# Tuning a Minibinder Against a BFN Domain

The target is a BFN domain-containing protein from *Halostagnicola*.

Target sequence: MNASIDAVRVAGTQQGPVPVLILAVEGEEDIVPIFIGFNEATSIARGLEAEDIGRPLTHDLLLDVMEELGGRVDRVVVNEIEERADGQGGTYIADIHVDTPRGETVIDARPSDSLALAARTNVPIEVTEAVFEDGRDDSEKFAELEDIRDVPGEL

Starting binder sequence: SMEVKFLKKLLQAVEDGKMTAEEAQITAYNSILKHSQPNVGIFLDLDDNKDLYESGDSEGIIKLFKELIEKYQ

The two are predicted to dock like this:
């Protein structure tokens, strides 16, 4: 299923603010929200806005090294739910599809790192039906959350 | 989702008299906190309603579990 990064927002919790990545899914009203770390959220927000926030530019360096070696990101896929051994929940896995001079390769990654690269390169983002069915939620539930760039002291 | 299956098990244990509603809410909240990627909606609703456990509102906790199970199944 084709997807896009709709927003990077912050949810208030009793343990403090937690960044939430919002994926919009093409042809669907529901979104897929994903908890991410603040460093990853900042990197994604920077990639979407092309803004220099003075943070370490790890995802920029990664792309520079990849390009210097002749590689290019083709697409990213949030494609699996890895179940916990105790049967109590799961985690998402992502694949980075990379074109190289020797052909296409697939790199296993966190969704947050994959989407930080997609934000910089504007490559297609996909979610599988399994990820969508597990993670789908009402877009209105998250629409009023503050954008990470508007949270005092976070950028 | 896996969280829904877990909530169903806890709710059944409460209805069978094997667990209190308060114990079920603590167990759900703490178990979901161990997830590297919890279901965001379920976690936020449990977090927003954590006071039900602290106040001993057993009926409110059961209602919360039923609403979460219905919404996210």
């Amino acid at each position: 299923m084709n997807a896009s990064i709709d927003a990077v927002r912050v949810a208030g919790t009793q343990q403090g603010p937690v960044p939430v990545l919002i994926l919009a899914v093409e042809g669907e009203e529901d979104i897929v929200p994903i908890f991410i770390g603040f460093n990853e959220a900042t990197s994604i927000a920077r990639g979407l806005e092309a803004e220099d926030i003075g943070r370490p530019l790890t995802h920029d360096l990664l792309l520079d090294v990849m390009e210097e070696l002749g590689g290019r990101v083709d697409r990213v896929v949030v494609n699996e739910i890895e179940e916990r051994a105790d049967g109590q929940g799961g985690t998402y896995i992502a694949d980075i599809h990379v074109d190289t001079p020797r052909g296409e390769t697939v790199i296993d990654a966190r969704p947050s790192d994959s989407l930080a690269l997609a934000a910089r390169t504007n490559v297609p983002i996909e979610v599988t039906e399994a990820v969508f069915e597990d993670g789908r939620d009402d877009s209105e539930k998250f629409a009023e959350l503050e954008d990470i760039r508007d949270v005092p002291g976070e950028l | 989702s896996m969280e829904v299956k877990f909530l169903k098990k806890l709710l059944q244990a409460v209805e069978d008299g094997k667990m209190t509603a308060e114990e079920a809410q603590i167990t759900a909240y703490n178990s979901i906190l161990k997830h590297s990627q919890p279901n965001v909606g379920i976690f936020l609703d449990l977090d927003d309603n954590k006071d039900l456990y602290e106040s001993g509102d057993s009926e409110g906790i059961i209602k919360l579990f039923k609403e979460l199970i219905e919404k996210y199944q």

All structures here are computed rather than measured, as is every verdict on whether a substitution strengthens, weakens or preserves binding.

## 1. Q37D

With Q37D installed, the design is predicted to be a far poorer binder. The binder's Gln37, on its strand, rests against target Ile34, Phe35 and Tyr92 and hydrogen-bonds to the Phe35 backbone. The mutant has no reliable bound model. Aspartate is shorter, charged and unable to donate a side-chain hydrogen bond, which probably suits this largely nonpolar site badly. Gln37 stays.

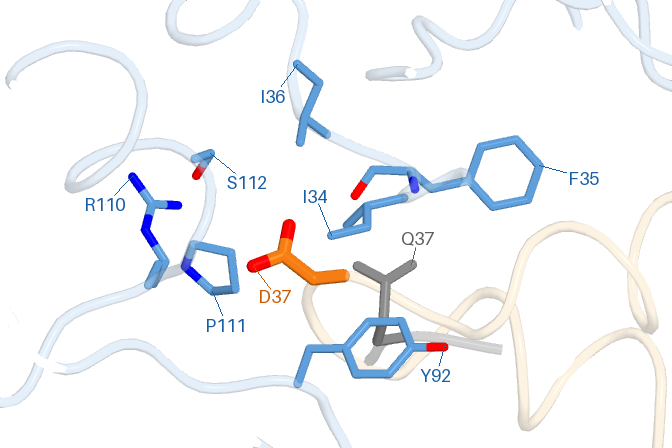
Q37D, with the old side chain in gray, the new one in orange, and target residues including Ile34, Phe35 and Tyr92 in blue. Each close-up shows one of several predicted models, with close polar atoms joined by dashes; some don't hold up in repeat predictions, and the text doesn't count them.

## 2. L44Y

The L44Y mutant is expected to bind much worse. Leu44, in the binder's third helix, contacts target Ala11 and Phe35, whereas the tyrosine version cannot be placed confidently on the target. A large ring with a polar tip may not fit this hydrophobic patch, and leucine is kept.

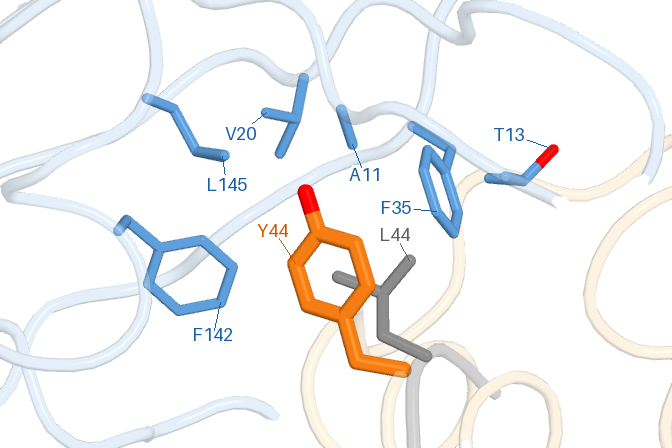
L44Y beside target Ala11, Phe35 and Phe142.

## 3. K34R/F43R

If K34R/F43R is applied, predicted binding goes down. The binder's loop residue Lys34 grazes target Arg84, and its Phe43, in helix 3, leans on target Phe35. The mutant's binding mode is uncertain. Trading an aromatic contact for a charge is a plausible cause, but the substitutions are not tested separately. Both are dropped.

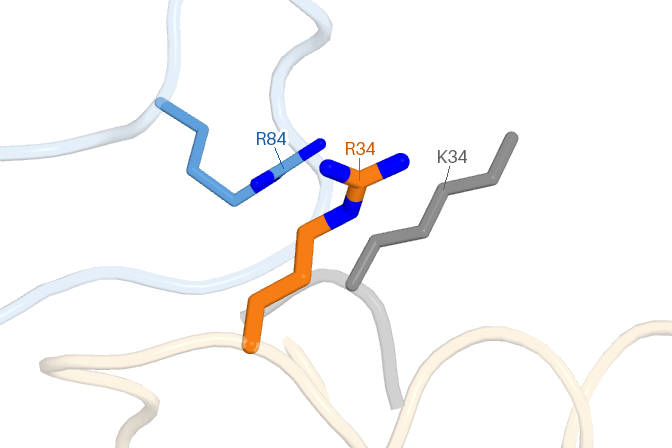
K34R near target Arg84, with the mutant laid onto the earlier design's pose.

## 4. V40L

Judged against the starting design, V40L greatly diminishes modelled binding. Binder Val40, in helix 3, nestles among target Val20, Pro33, Ile34, Phe35 and Phe142. Leucine is also hydrophobic, yet no convincing complex emerges, suggesting that the pocket has little room for a longer side chain. Valine stays.

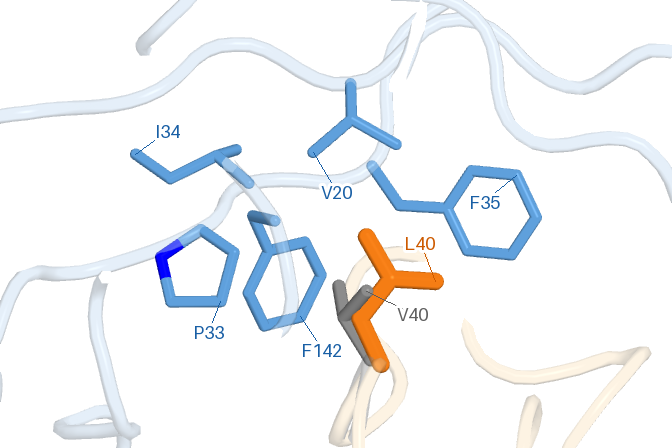
V40L among target Val20, Pro33, Ile34, Phe35 and Phe142.

## 5. K71R

For K71R, the prediction is improved binding. Lys71, in the binder's fourth helix, forms a salt bridge with target Asp138 while lying near the like charge of target Lys141. Arginine loses the bridge and keeps the unfavorable neighbor, so the contacts do not explain the gain. This mutant becomes the best design so far.

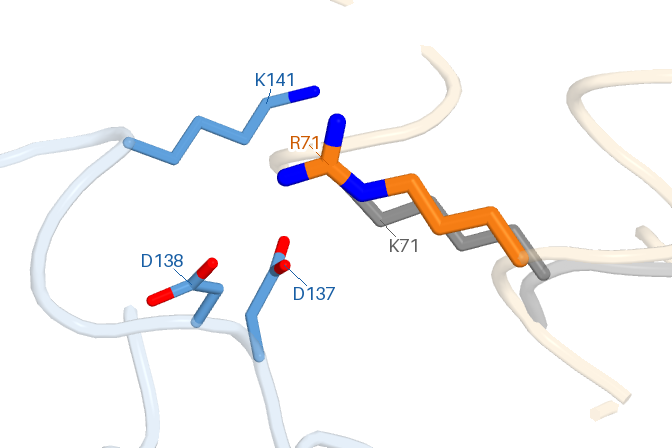
K71R near target Asp137, Asp138 and Lys141.

## 6. R71Y

With R71Y installed, the binder is predicted to perform about equally well. Tyrosine removes the positive charge beside target Lys141 and hydrogen-bonds to target Asp137 and the Asp138 backbone. Evidently the position needs no charge, but attractive-looking contacts do not guarantee a gain. Arg71 is retained.

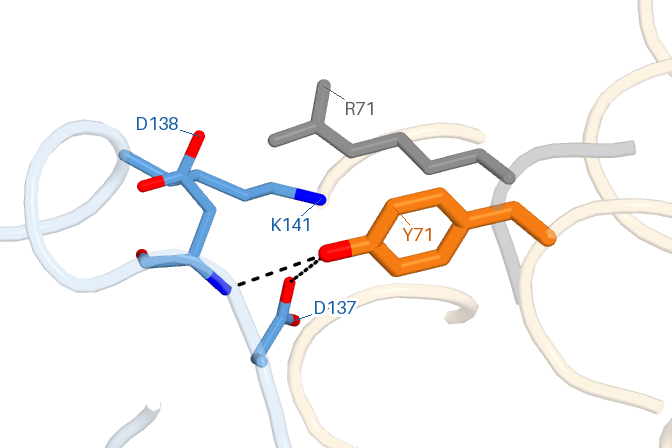
R71Y beside target Asp137, Asp138 and Lys141.

## 7. Y29E

The Y29E mutant is expected to bind about as well as the best design so far. Binder Tyr29, in helix 2, only brushes target Gln15, and glutamate finds no lasting partner. Binder Gln37 also stops packing against target Phe35, with no apparent net cost. Tyr29 stays.

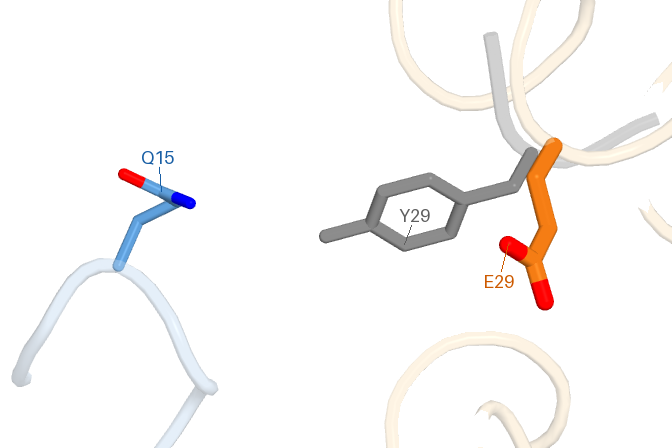
Y29E near target Gln15.

## 8. S31D

If S31D is applied, computed binding goes up. Neither serine nor aspartate at this position in the binder's second helix touches the target consistently, so direct contacts offer no explanation. S31D is carried forward with K71R.

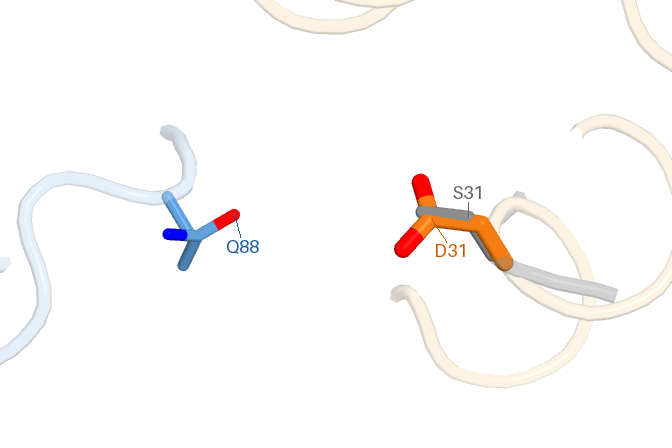
S31D with target Gln88.

## 9. S1Q/L44I

Judged against the best design so far, S1Q/L44I weakens predicted binding. At the binder's N terminus, glutamine turns a glancing contact with target Asp134 into packing and a hydrogen bond to its backbone. Meanwhile, binder Leu44's packing against target Ala11 and Phe35 gives way to faint contacts with Ala11 and Phe142. Isoleucine branches closer to the backbone and may fit less well, although the pairing leaves the cause open. Neither is kept.

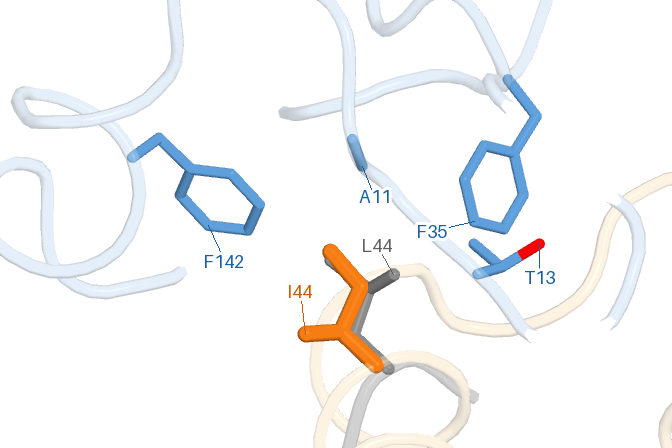
L44I beside target Ala11, Phe35 and Phe142.

## 10. M2L

For M2L, the computed result is weaker binding. Met2, in the binder's first helix, lies against target Gln88 in the current model, while leucine meets target Gly89 instead. A new hydrogen bond from the binder's Gly41 backbone to target Lys141 does not compensate. Flexible, unbranched methionine may follow this target loop better, and it stays.

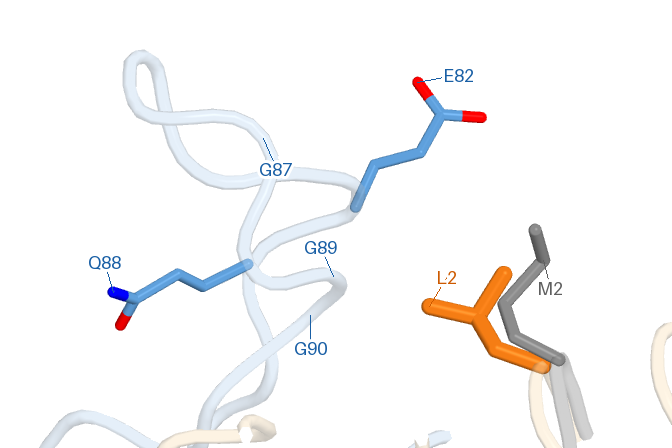
M2L beside target Gln88, Gly89 and Gly90.

## 11. D47E

With D47E installed, the design is predicted to be a poorer binder. Either acid, in the binder's third helix, contacts target Thr13 and Gln14 and hydrogen-bonds to the Gln14 backbone. Elsewhere, binder Tyr29 and Gly41 gain contacts, but binder Leu44 parts from target Phe35. The extra methylene may nudge the helix away from that hydrophobic contact. Asp47 remains.

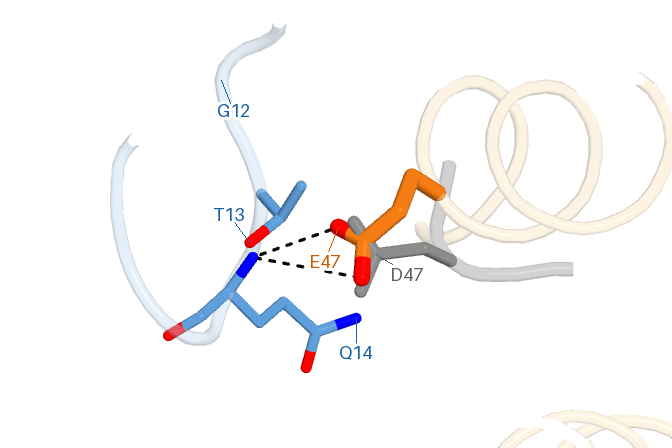
D47E beside target Gly12, Thr13 and Gln14.

## 12. P38V

The P38V mutant is expected to bind better. Pro38, on the binder's strand, touches target Phe35 but has no amide hydrogen to donate. Valine keeps the contact and adds a backbone-to-backbone hydrogen bond with Phe35, so better strand pairing is a likely explanation.

The binder also shifts on the target. Its Ser1 now meets target Asp134, and its Met2 reaches target Ile81 and Gly90. In exchange, binder Gln37, Val40 and Phe43 lose their packing against target Tyr92, Ile34 and Phe35, respectively. P38V joins S31D and K71R.

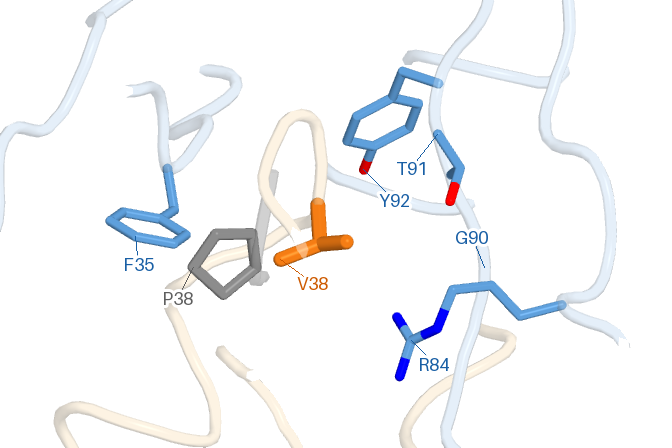
P38V near target Phe35 and Tyr92, with the old binder laid onto the new pose.

## 13. K50W

If K50W is applied, predicted binding falls sharply. Binder Lys50, in helix 3, both touches and hydrogen-bonds to target Gln14, and tryptophan keeps only the packing. Binder Leu33, Ser36 and Gln37 gain contacts, while the binder's N terminus loosens from target Gly90 and Asp134. The bulky ring may tilt the binder at this polar site. Lys50 stays.

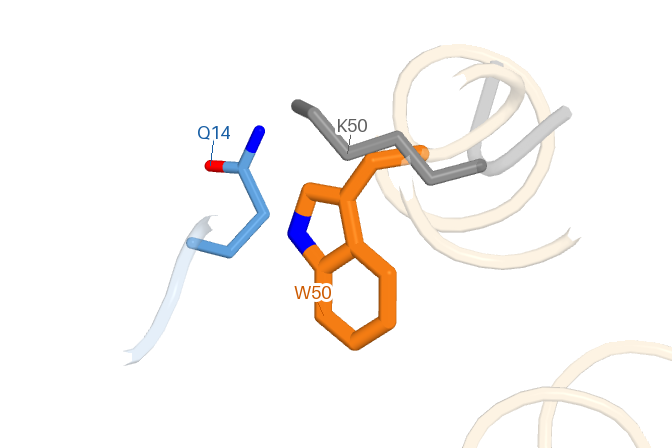
K50W beside target Gln14.

## 14. L33F/N39D

Judged against the best design so far, L33F/N39D greatly reduces modelled binding. In the binder's loop, Leu33 contacts target Val18 and Phe35, and phenylalanine trades Phe35 for target Gln15. On the binder's strand, Asn39 hydrogen-bonds to target Tyr92 and the Gly135 backbone, whereas aspartate merely grazes target Asp134, another acid. The salt bridge from binder Lys5 to target Glu83 also breaks. Either substitution could be responsible, and both are discarded.

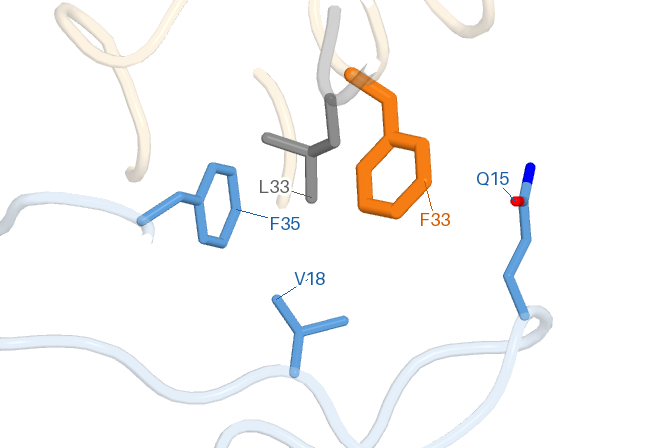
L33F among target Gln15, Val18 and Phe35.

## 15. E3D

For E3D, the prediction is much weaker binding. Binder Glu3, in helix 1, hydrogen-bonds to the backbone of target Gly90, despite the nearby like charge of target Asp134. Aspartate holds no stable contact, and binder Ser1, Lys5 and Leu33 lose interactions as helix 3 gains some. The shorter acid may keep the cost of a negative charge without the compensating bond. E3D is set aside.

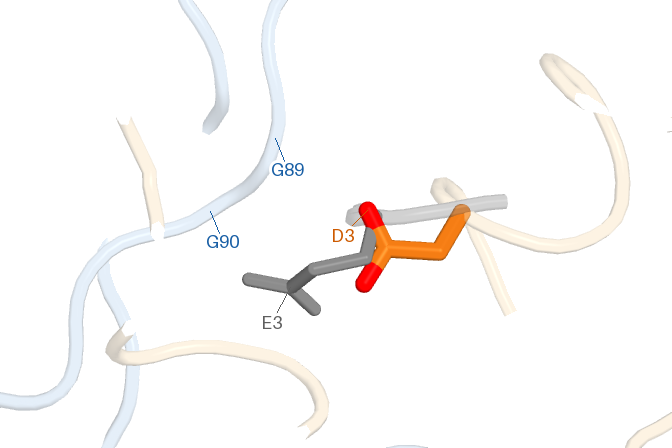
E3D near target Gly89 and Gly90.

## 16. F6Y

With F6Y installed, the design is predicted to be an equivalent binder. Either ring, projecting from the binder's first helix, rests against target Gln88, and the added hydroxyl finds no hydrogen-bond partner on the target. The best design so far is unchanged.

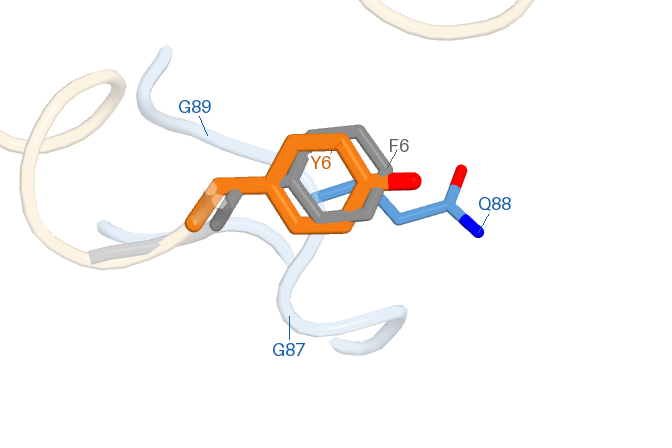
F6Y beside target Gly87, Gln88 and Gly89.

## 17. Q37Y

The Q37Y mutant is expected to bind far worse. In the current pose, binder Gln37 pairs its backbone with target Phe35 and Tyr92, lies against target Arg110 and Pro111, and hydrogen-bonds to target Ser112. Tyrosine manages only to pack against Phe35. The binder moves, gaining contacts around helix 3 but losing others from helix 1. Together with Q37D, this suggests a site matched to glutamine's length and neutral amide, and Gln37 stays.

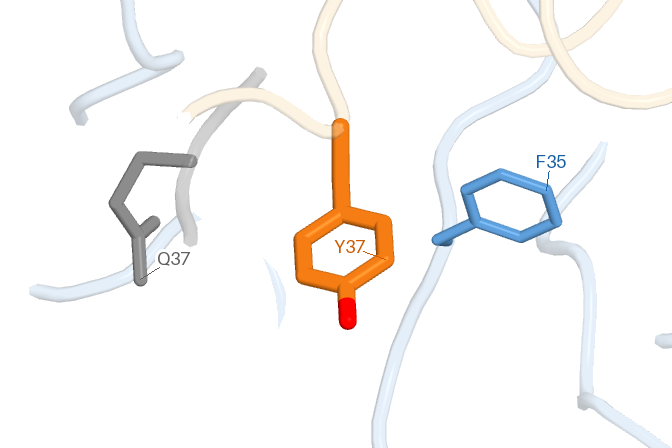
Q37Y beside target Phe35, with the old binder laid onto the new pose.

## 18. M2K/H35Y

If M2K/H35Y is applied, computed binding drops steeply. Binder Met2 sits among target Ile81, Glu83, Gly89 and Gly90, and the binder's loop residue His35 leans on target Arg84. The mutant yields no trustworthy pose. Burying a charge in methionine's place could be costly, but so could the larger ring at position 35. Neither is adopted.

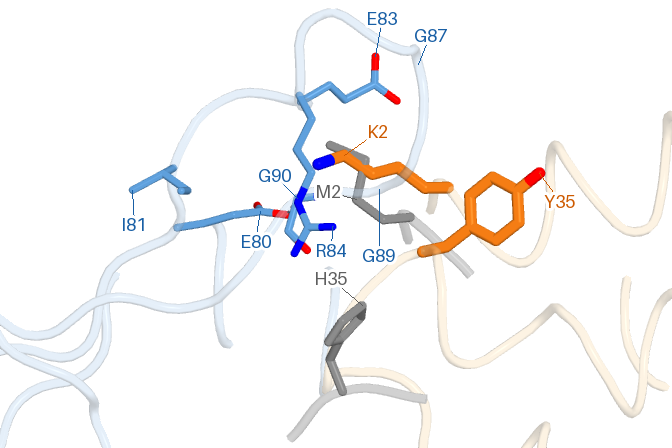
M2K/H35Y near target Ile81, Glu83, Arg84, Gly89 and Gly90.

## 19. E3M/F6Y

Judged against the best design so far, E3M/F6Y improves predicted binding. Binder Met3 gives up glutamate's hydrogen bond to target Gly90 and only skims target Gly89, but it removes the negative charge near target Asp134. Binder Tyr6 contacts target Gly87 as well as Gln88. Because F6Y alone makes little difference, the gain appears to need E3M, by itself or together with tyrosine. Relief of repulsion would also fit E3D, which loses the bond but keeps the charge. Both substitutions are kept.

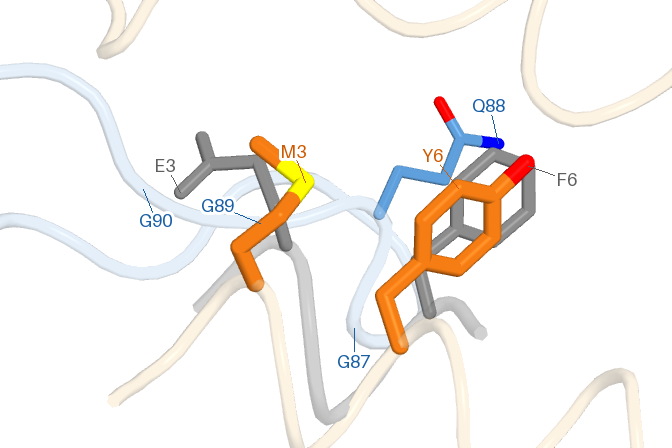
E3M/F6Y beside target Gly87, Gln88, Gly89 and Gly90.

## The final design

The best design overall carries E3M/F6Y/S31D/P38V/K71R. It is predicted to bind far better than the starting design, with a confidently modelled interface.

Final binder sequence: SMMVKYLKKLLQAVEDGKMTAEEAQITAYNDILKHSQVNVGIFLDLDDNKDLYESGDSEGIIKLFKELIERYQ

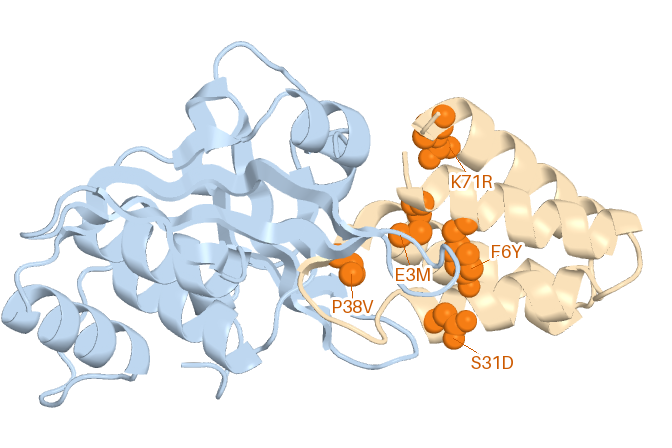
The final complex, with the target in pale blue, the binder in pale orange and the side chains that differ from the start as orange spheres.

## What this target wants from a binder

The predictions favor a short binder strand that pairs with the target backbone at Phe35. On that strand they prefer glutamine at 37 and valine over proline at 38, with Asn39 supplying further hydrogen bonds. Beside it, binder Val40 fills the pocket formed by target Val20, Pro33, Phe35 and Phe142, and binder Leu33 and Leu44 extend the hydrophobic contact.

Around this center, the models favor methionine at binder position 2 and, alongside an aromatic residue at 6, uncharged methionine at 3. Binder Asp47 and Lys50 suit the polar target loop around Gln14. Aspartate at binder position 31 and arginine at 71 help for unclear reasons, and tyrosine serves about as well at 71.

The predictions discourage extra bulk at binder positions 37, 40, 44 and 50, and aspartate at 3 or 37. Even conservative substitutions such as V40L and D47E lower modelled binding, so side-chain length needs as much attention here as chemical class.